Student: Here is the target, a HEPN domain-containing protein from Cyanobacteriota: MTPEQQRLLEKAERSLQAAEELNQKGFAEFAASRGYYAMFYIATAFLEGEGLAYSKHSAVIAAFGERFARPQRVPREFHRYLIDAERTRLRGDYNTDPNITQADADQIIQRTIEILNFAKANIDSLSP

And here is the starting antibody Fv: VH: EVQLVQSGAEVKKPGESLKISCKGSGYTFTSGNIGWVRQMPGKGLEWMGIIYPKILFTRYSPSFQGQVTISADKSITTAYLQWSSLKASDTAMYYCARSYSSEDVDGLDLWGQGTLVTVSS VL: DIVMTQTPLSSPVTLGQPASISCRSSQSLVWWDGIILLSWLQQRPGQPPRLLIYEASNRASGVPDRFSGSGAGTDFTLKISRVEAEDVGVYYCMQQFESPYTFGGGTKVEIK

In silico complex, binder last:
């Protein structure tokens, strides 16, 4: 694991902890946002292992799908989880009535836990 | 020749353990994933789970979680399906299949010949 | 889990006539790049399944051009333009969009 991958996974873990606290306190839309950023940092960490970096969220999401999920290097649902989380974050950011429930945020949190645990166990085996 | 070769038919009693094998040859074993499929007599196909041989990560269908163990040994290019305690309802044909993605194919493009497991009192 | 529903359960067909098999998924199988992650398998009597169609419409190597797949989103069709004796068997759709992968219930094609 490179130093940058380690920093990204640590940042993902901190974002996940923030998401859990926010959801417990009834701030579901903000919990969903932190859960998305946790997944985003994990995807960035995988791409860092390939020597790739991008300035746009959409490019990170697309590259993770192309390099890892589509070729079945990771479970394909991890890409959908990231896409779903981004859609939920954007709904929360741009709607005055986003209708993001505690259950919606909890799903993002559980998916983030799964992807983070997978990354910690396997990111070195997936590096070139 | 690119192939998956499974271990031979098994006749077992309820409560016995069993480990059946699926050996891949003629291709880079870690370039594809290995799934296990059950076919009960006269019935359709059921997905049991998959192993990612490069990282030895497994993913089970919910119905089979805790019922079987999927594993692999990269050094001999072999995947396994294992029961700790067989039931009569485990009587079925079991297939392994390679889940492969390339520019030329995406799917279960290679199948083993099947292993018939019979569990009877 | 993504539920795959096939119709009909049985398709008796006169030799040389067309056959059509339908498959419906409980959610879209369209990947972010537009590729549809749906496959069709053929299982001849006494044989393991074999890959027939991948990505909804692409024939696998060695599959005759009388087999064609089509569909979008959640509704998919396998067609055999002229059924031959060797086409007898059970046809399954399956999705590899996400784990657990799932199969349709199968459609038995037989000669009348």

How does it sit on the target?

Tutor: All the structures and effects here come from prediction, with no binding measured. Numbering is sequential along each chain.

The Fv straddles the target's R70–P75 loop and the neighbouring helices. VH Y52 rests on target V74 and P75, while VH I55 and F57 cover a patch around target F118. VH N33, S99 and S101 hydrogen-bond to target Q72, and VH R59 pairs with target E77 and E114. VL W31 and W32 lie around target H79. Acidic groups meet the target's arginines: VH D106, VL D33 and VL E55 at R70, VH D106 again at R76, and VL E98 at R80.

Student: Is K to S at VH position 54, with F to L at VH position 57, expected to enhance or reduce affinity?

Tutor: It is expected to reduce it greatly, so the start remains the current lead. VH position 54 only grazes target S125 either way. VH L57 still meets target P75 and F118, but plausibly covers them less fully than the ring. Elsewhere, VL I35 gains contact with target R70, but that arginine loses its salt bridges to VH D106 and VL E55, and VH Y52 leaves target V74. Either mutation could be responsible.

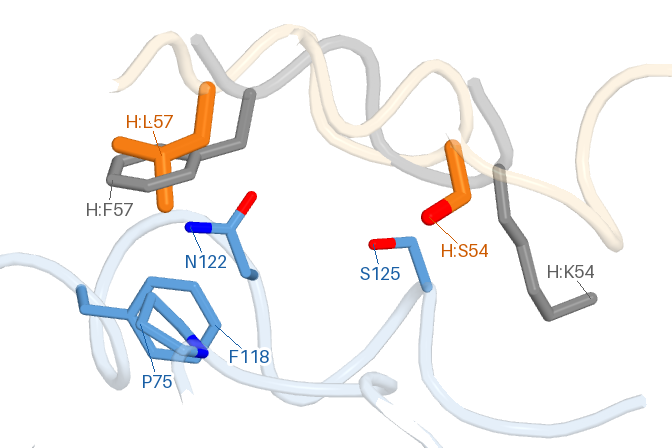
VH F57L and K54S are shown near target P75, F118 and S125, with old side chains gray, new ones orange and target residues blue. These views use one predicted model apiece and draw its polar contacts as dashes; the description keeps to bonds found in a majority of the models.

Student: Should I expect D to E at VH position 106, with L to G at VL position 37, to boost binding?

Tutor: No, expect a steep decline. In the current lead, VH D106 bridges target R70 and R76, and VL L37 leans against that same R76. Glutamate keeps the charge but reaches farther, while glycine removes the side chain, so both might disturb this arrangement. The design cannot be placed reliably on the target, leaving its new contacts unknown.

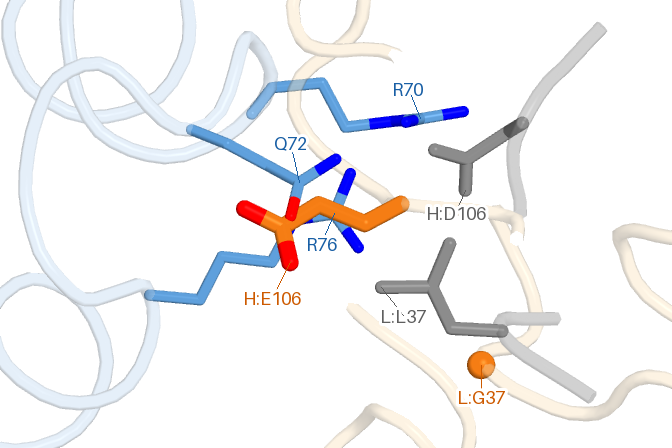
VH D106E and VL L37G are laid onto the earlier design's pose, beside target R70, Q72 and R76.

Student: Does Q to F at VL position 27, with W to Y at VL position 32, make the association less stable?

Tutor: No, it is predicted to become more stable, and this design becomes the current lead. VL Q27 hardly reaches target R80, whereas phenylalanine lies against it, as aromatic rings often do with arginine. VL Y32 keeps the tryptophan's contacts with target H79 and I83. The new packing may help, though neither mutation is tested alone.

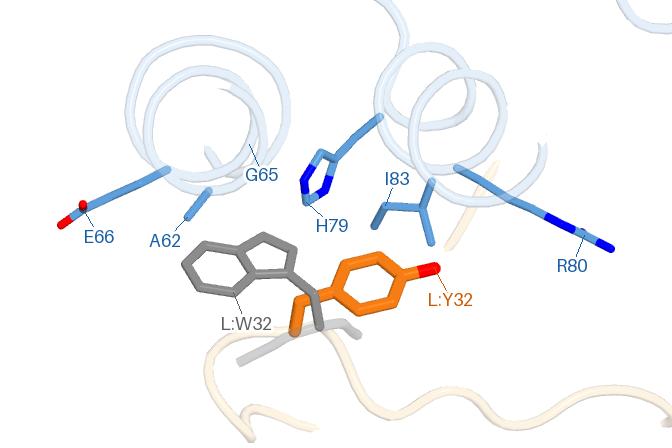
VL W32Y is shown with target H79, R80 and I83.

Student: Would a design with Y to L at VH position 52 and K to S at VH position 54 bind less well than the current lead?

Tutor: Yes, far less well by prediction, and no dependable pose emerges. In the current lead, VH Y52 spans target Q72, V74 and P75, while VH K54 merely brushes target S125. I suspect leucine cannot replace a flat ring against that loop, but the serine may contribute too.

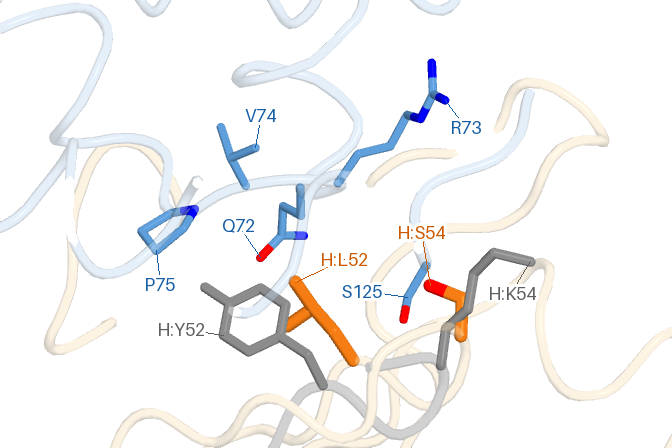
VH Y52L and K54S are shown with target Q72, V74, P75 and S125.

Student: Does Y to K at VH position 52, with R to K at VH position 59, give better affinity than the current lead has?

Tutor: No, much poorer predicted affinity. A flexible, charged chain replaces the ring on the target loop. VH position 59 stays positive, but loses the broad guanidinium group that pairs with target E77 and E114. Both could matter, although the modelled placement is too uncertain to show what either lysine does.

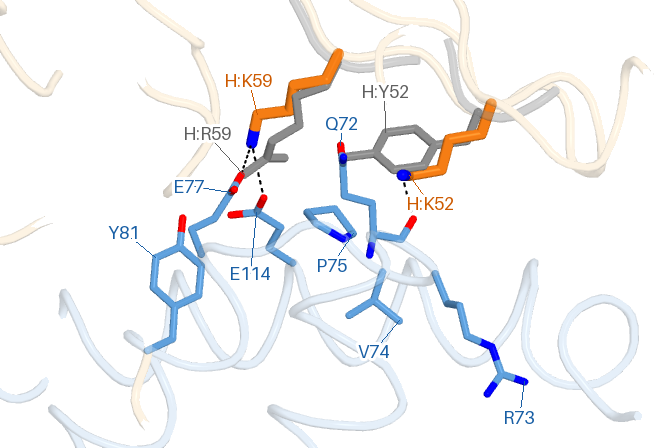
VH Y52K and R59K appear beside target Q72, V74, P75, E77 and E114.

Student: Is P to T at VH position 53, with Y to W at VL position 32, expected to be affinity-enhancing or affinity-reducing?

Tutor: It is expected to be enhancing, and both mutations carry forward. The restored VL W32 keeps target H79 and I83 and also reaches A62. VH position 53 has no lasting target contact with either residue, so any effect there is probably indirect, perhaps through loop shape. Opposite swaps at VL position 32 have now each accompanied a gain, which warns against crediting half of a pair.

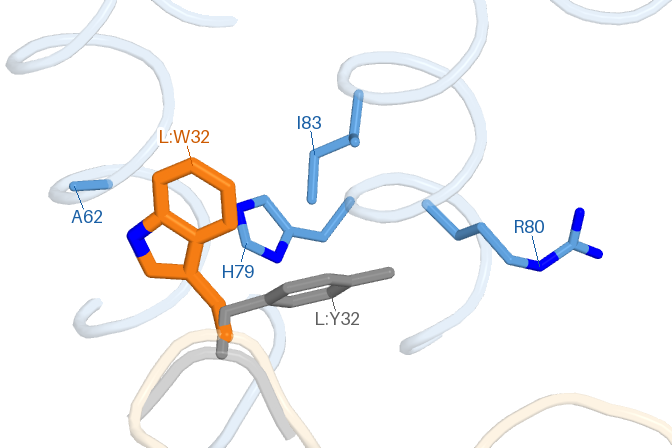
VL Y32W is shown among target A62, H79, R80 and I83.

Student: Should I expect a boost from K to E at VH position 54 and D to K at VL position 33?

Tutor: Yes, a boost is predicted, and this design becomes the current lead. Where VH K54 only skims target S125, glutamate forms a salt bridge with target R73, rests on L126 and hydrogen-bonds to the backbone of S127. VL K33 trades the aspartate's bridge to target R70 for one to target E66.

There are apparent costs: VL K33 sits near the like charge of target R70, which also loses VH D106 and VL E55 as partners, and VL F27 leaves target R80. The new pairings, with added contacts from VH S101 and VL W31 and W32, seem to outweigh them.

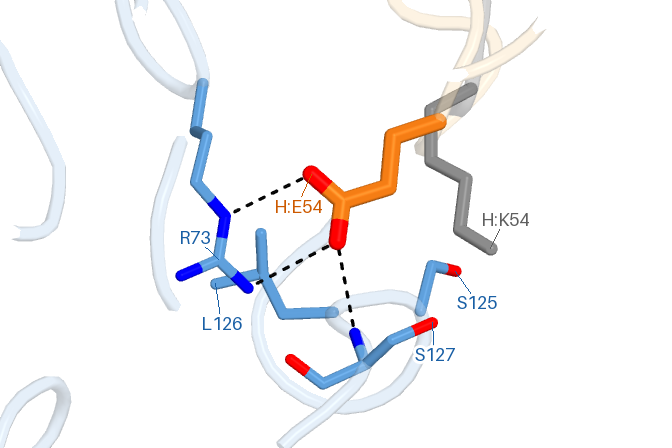
VH K54E is shown with target R73, S125, L126 and S127.

Student: Does D to K at VH position 106, with W to Q at VL position 32, destabilize the association?

Tutor: Yes, the modelled association is far less stable. VH D106 pairs with target R76, whereas lysine finds no steady partner, plausibly because the charges repel. VL Q32 hydrogen-bonds to target E66 and the A62 backbone, but lacks the tryptophan's packing on target G65 and I83. VL K33 also loses its salt bridge. New hydrogen bonds, here and elsewhere, apparently fail to compensate.

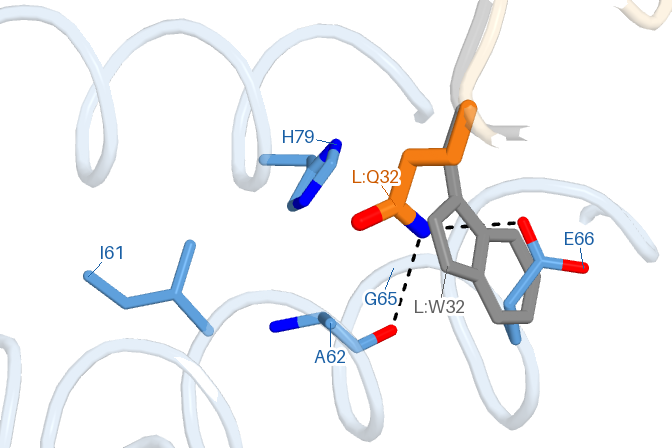
VL W32Q is shown near target A62, G65, E66 and H79, with the old binder laid onto the new pose.

Student: Would I to W at VH position 55, with F to W at VL position 97, leave the design binding less well?

Tutor: Yes, it is predicted to bind less well. VH W55 keeps the isoleucine's contacts with target F118, N122, S125 and L126, and adds F46 and R73. However, VH E54 loses target L126 and S127, and VH Y52 loses target Q72, suggesting that the bulky ring displaces its neighbours. VL position 97 lies against target R80 either way. A residue can touch more while the whole design fares worse.

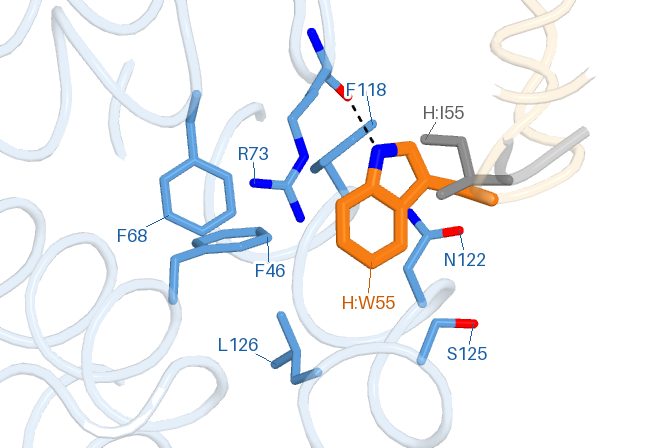
VH I55W appears among target F46, R73, F118, N122 and L126.

Student: Does Y to P at VH position 52, with S to T at VL position 99, improve on the current lead's affinity?

Tutor: No, computed affinity is much poorer, with no trustworthy pose to inspect. Proline removes the aromatic surface facing target Q72, V74 and P75, and restricts the backbone. VL S99 hydrogen-bonds to target E77 through both backbone and side chain. Threonine could in principle do likewise, so proline is my likelier suspect.

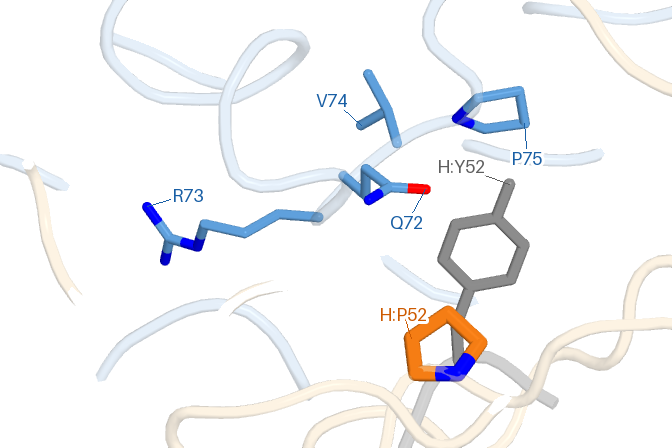
VH Y52P is shown beside target Q72, R73, V74 and P75.

Student: Is I to N at VH position 55, with L to W at VL position 37, expected to raise or lower affinity?

Tutor: It is expected to lower it sharply. VH N55 retains only target N122, giving up F118, S125 and L126, and a small polar group seems ill suited to that partly hydrophobic patch. VH E54 also loses its hydrogen bond to target S127. VL W37 settles against target R76, which leucine scarcely reaches, but VL W31 loses that contact, so there may be little net gain there.

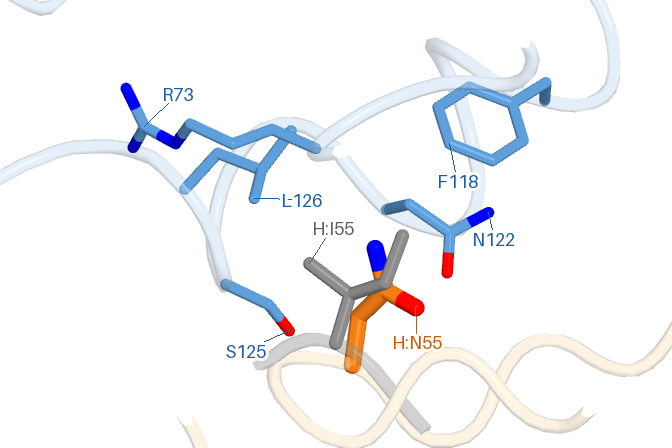
VH I55N is shown with target F118, N122, S125 and L126.

Student: Should I expect Y to D at VH position 52, with E to W at VL position 98, to strengthen binding?

Tutor: No, expect a large decline. Aspartate offers little surface for the target's V74 and P75, where the tyrosine rests, and tryptophan cannot reproduce the salt bridge from VL E98 to target R80. That reasoning rests on the old contacts, since this design has no convincing placement.

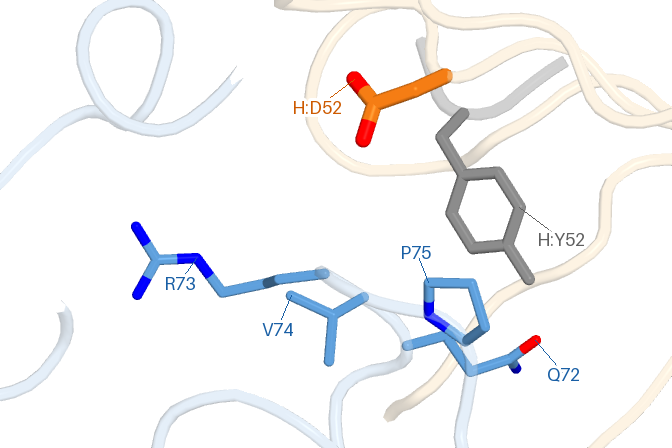
VH Y52D is laid onto the earlier design's pose, near target Q72, R73, V74 and P75.

Student: Do W to E at VL position 31 and W to S at VL position 32 make the complex less stable?

Tutor: Yes, it is predicted to be less stable. VL W31 covers target A69, R70, R76 and H79, and VL W32 covers target A62, G65, E66, H79 and I83. Their replacements make only glancing contact, glutamate with target R70 and serine with target H79 and I83. VL E55 regains its bridge to target R70, but that seems a poor exchange for so much packing.

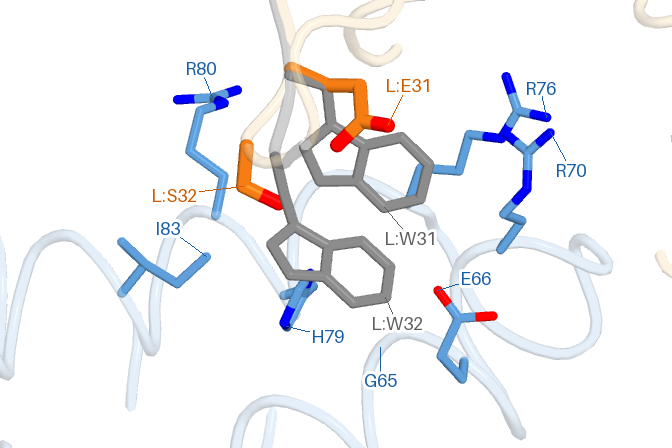
VL W31E and W32S are shown with target E66, R70, R76, H79 and I83.

Student: Would a design with S to Y at VH position 101 and W to Y at VL position 32 bind less well than the current lead?

Tutor: No, about as well by prediction, so the current lead stays. VH Y101 gives up the serine's hydrogen bonds to target Q72 and R76, but keeps P71 and both packs against and hydrogen-bonds to R70. VL Y32 loses target A62, G65 and I83, while gaining target R70 and a hydrogen bond to E66. The trades may each be neutral, or may cancel.

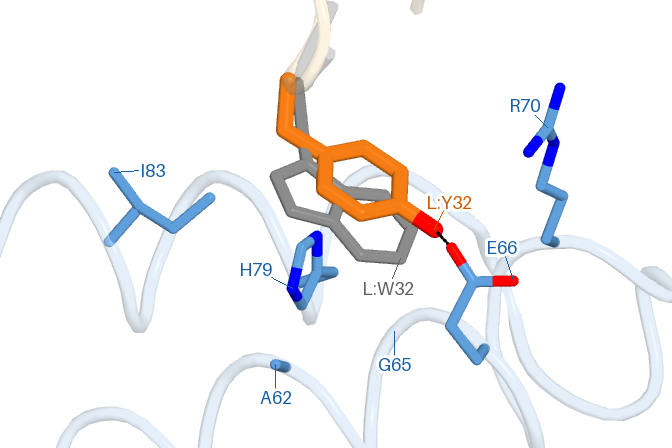
VL W32Y appears among target A62, E66, R70, H79 and I83.

Student: Does E to L at VH position 54, with S to D at VH position 99, give better affinity?

Tutor: No, predicted affinity is poorer. VH L54 only grazes target L126, without the glutamate's salt bridge to target R73 or hydrogen bond to S127. VH D99 keeps the serine's hydrogen bond to target Q72, while VL S99 loses its backbone bond to target E77. Losing the glutamate is a plausible cause, though the new charge at VH position 99 may also cost something.

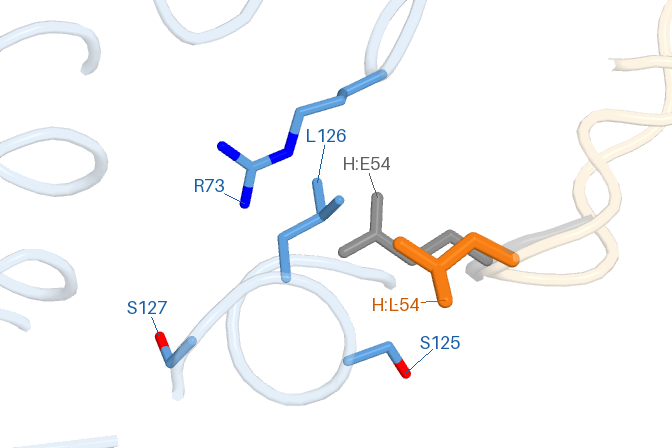
VH E54L is shown beside target R73, S125, L126 and S127.

Student: Which design ranks best overall?

Tutor: The current lead, which is predicted to bind far better than the start. It carries P to T at VH position 53, K to E at VH position 54, Q to F at VL position 27 and D to K at VL position 33. VL position 32 is tryptophan, as at the start, and the interface is modelled with confidence.

Its sequence is: VH: EVQLVQSGAEVKKPGESLKISCKGSGYTFTSGNIGWVRQMPGKGLEWMGIIYTEILFTRYSPSFQGQVTISADKSITTAYLQWSSLKASDTAMYYCARSYSSEDVDGLDLWGQGTLVTVSS VL: DIVMTQTPLSSPVTLGQPASISCRSSFSLVWWKGIILLSWLQQRPGQPPRLLIYEASNRASGVPDRFSGSGAGTDFTLKISRVEAEDVGVYYCMQQFESPYTFGGGTKVEIK

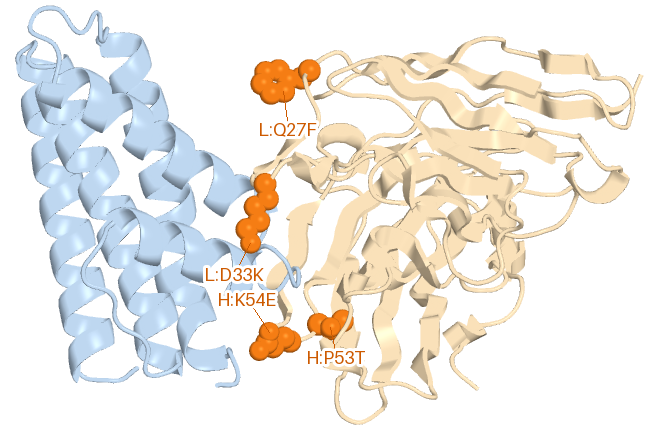
The whole final complex is shown with the target pale blue, the binder pale orange and side chains that differ from the start as orange spheres.

Student: So what does this target want from a binder?

Tutor: The predictions favor nonpolar packing bordered by matched charges, though paired mutations leave each position's share uncertain. For packing, they favor tyrosine at VH 52 on the target's Q72–P75 stretch, isoleucine at VH 55 and phenylalanine at VH 57 near target F118, and aromatics at VL 31 and 32 around target H79. Tryptophan suits both VL positions, and tyrosine appears tolerable at 32.

For charge, they favor VH E54 facing target R73, VH D106 facing target R76, VH R59 facing target E77 and E114, VL K33 facing target E66, and VL E98 facing target R80. Small polar VH residues supply hydrogen bonds to target Q72, while salt bridges to target R70 appear dispensable.

They disfavor designs that replace the VH Y52 ring, make VH 55 polar or much bulkier, strip the aromatics from VL 31 and 32, or lengthen or reverse the acid at VH 106.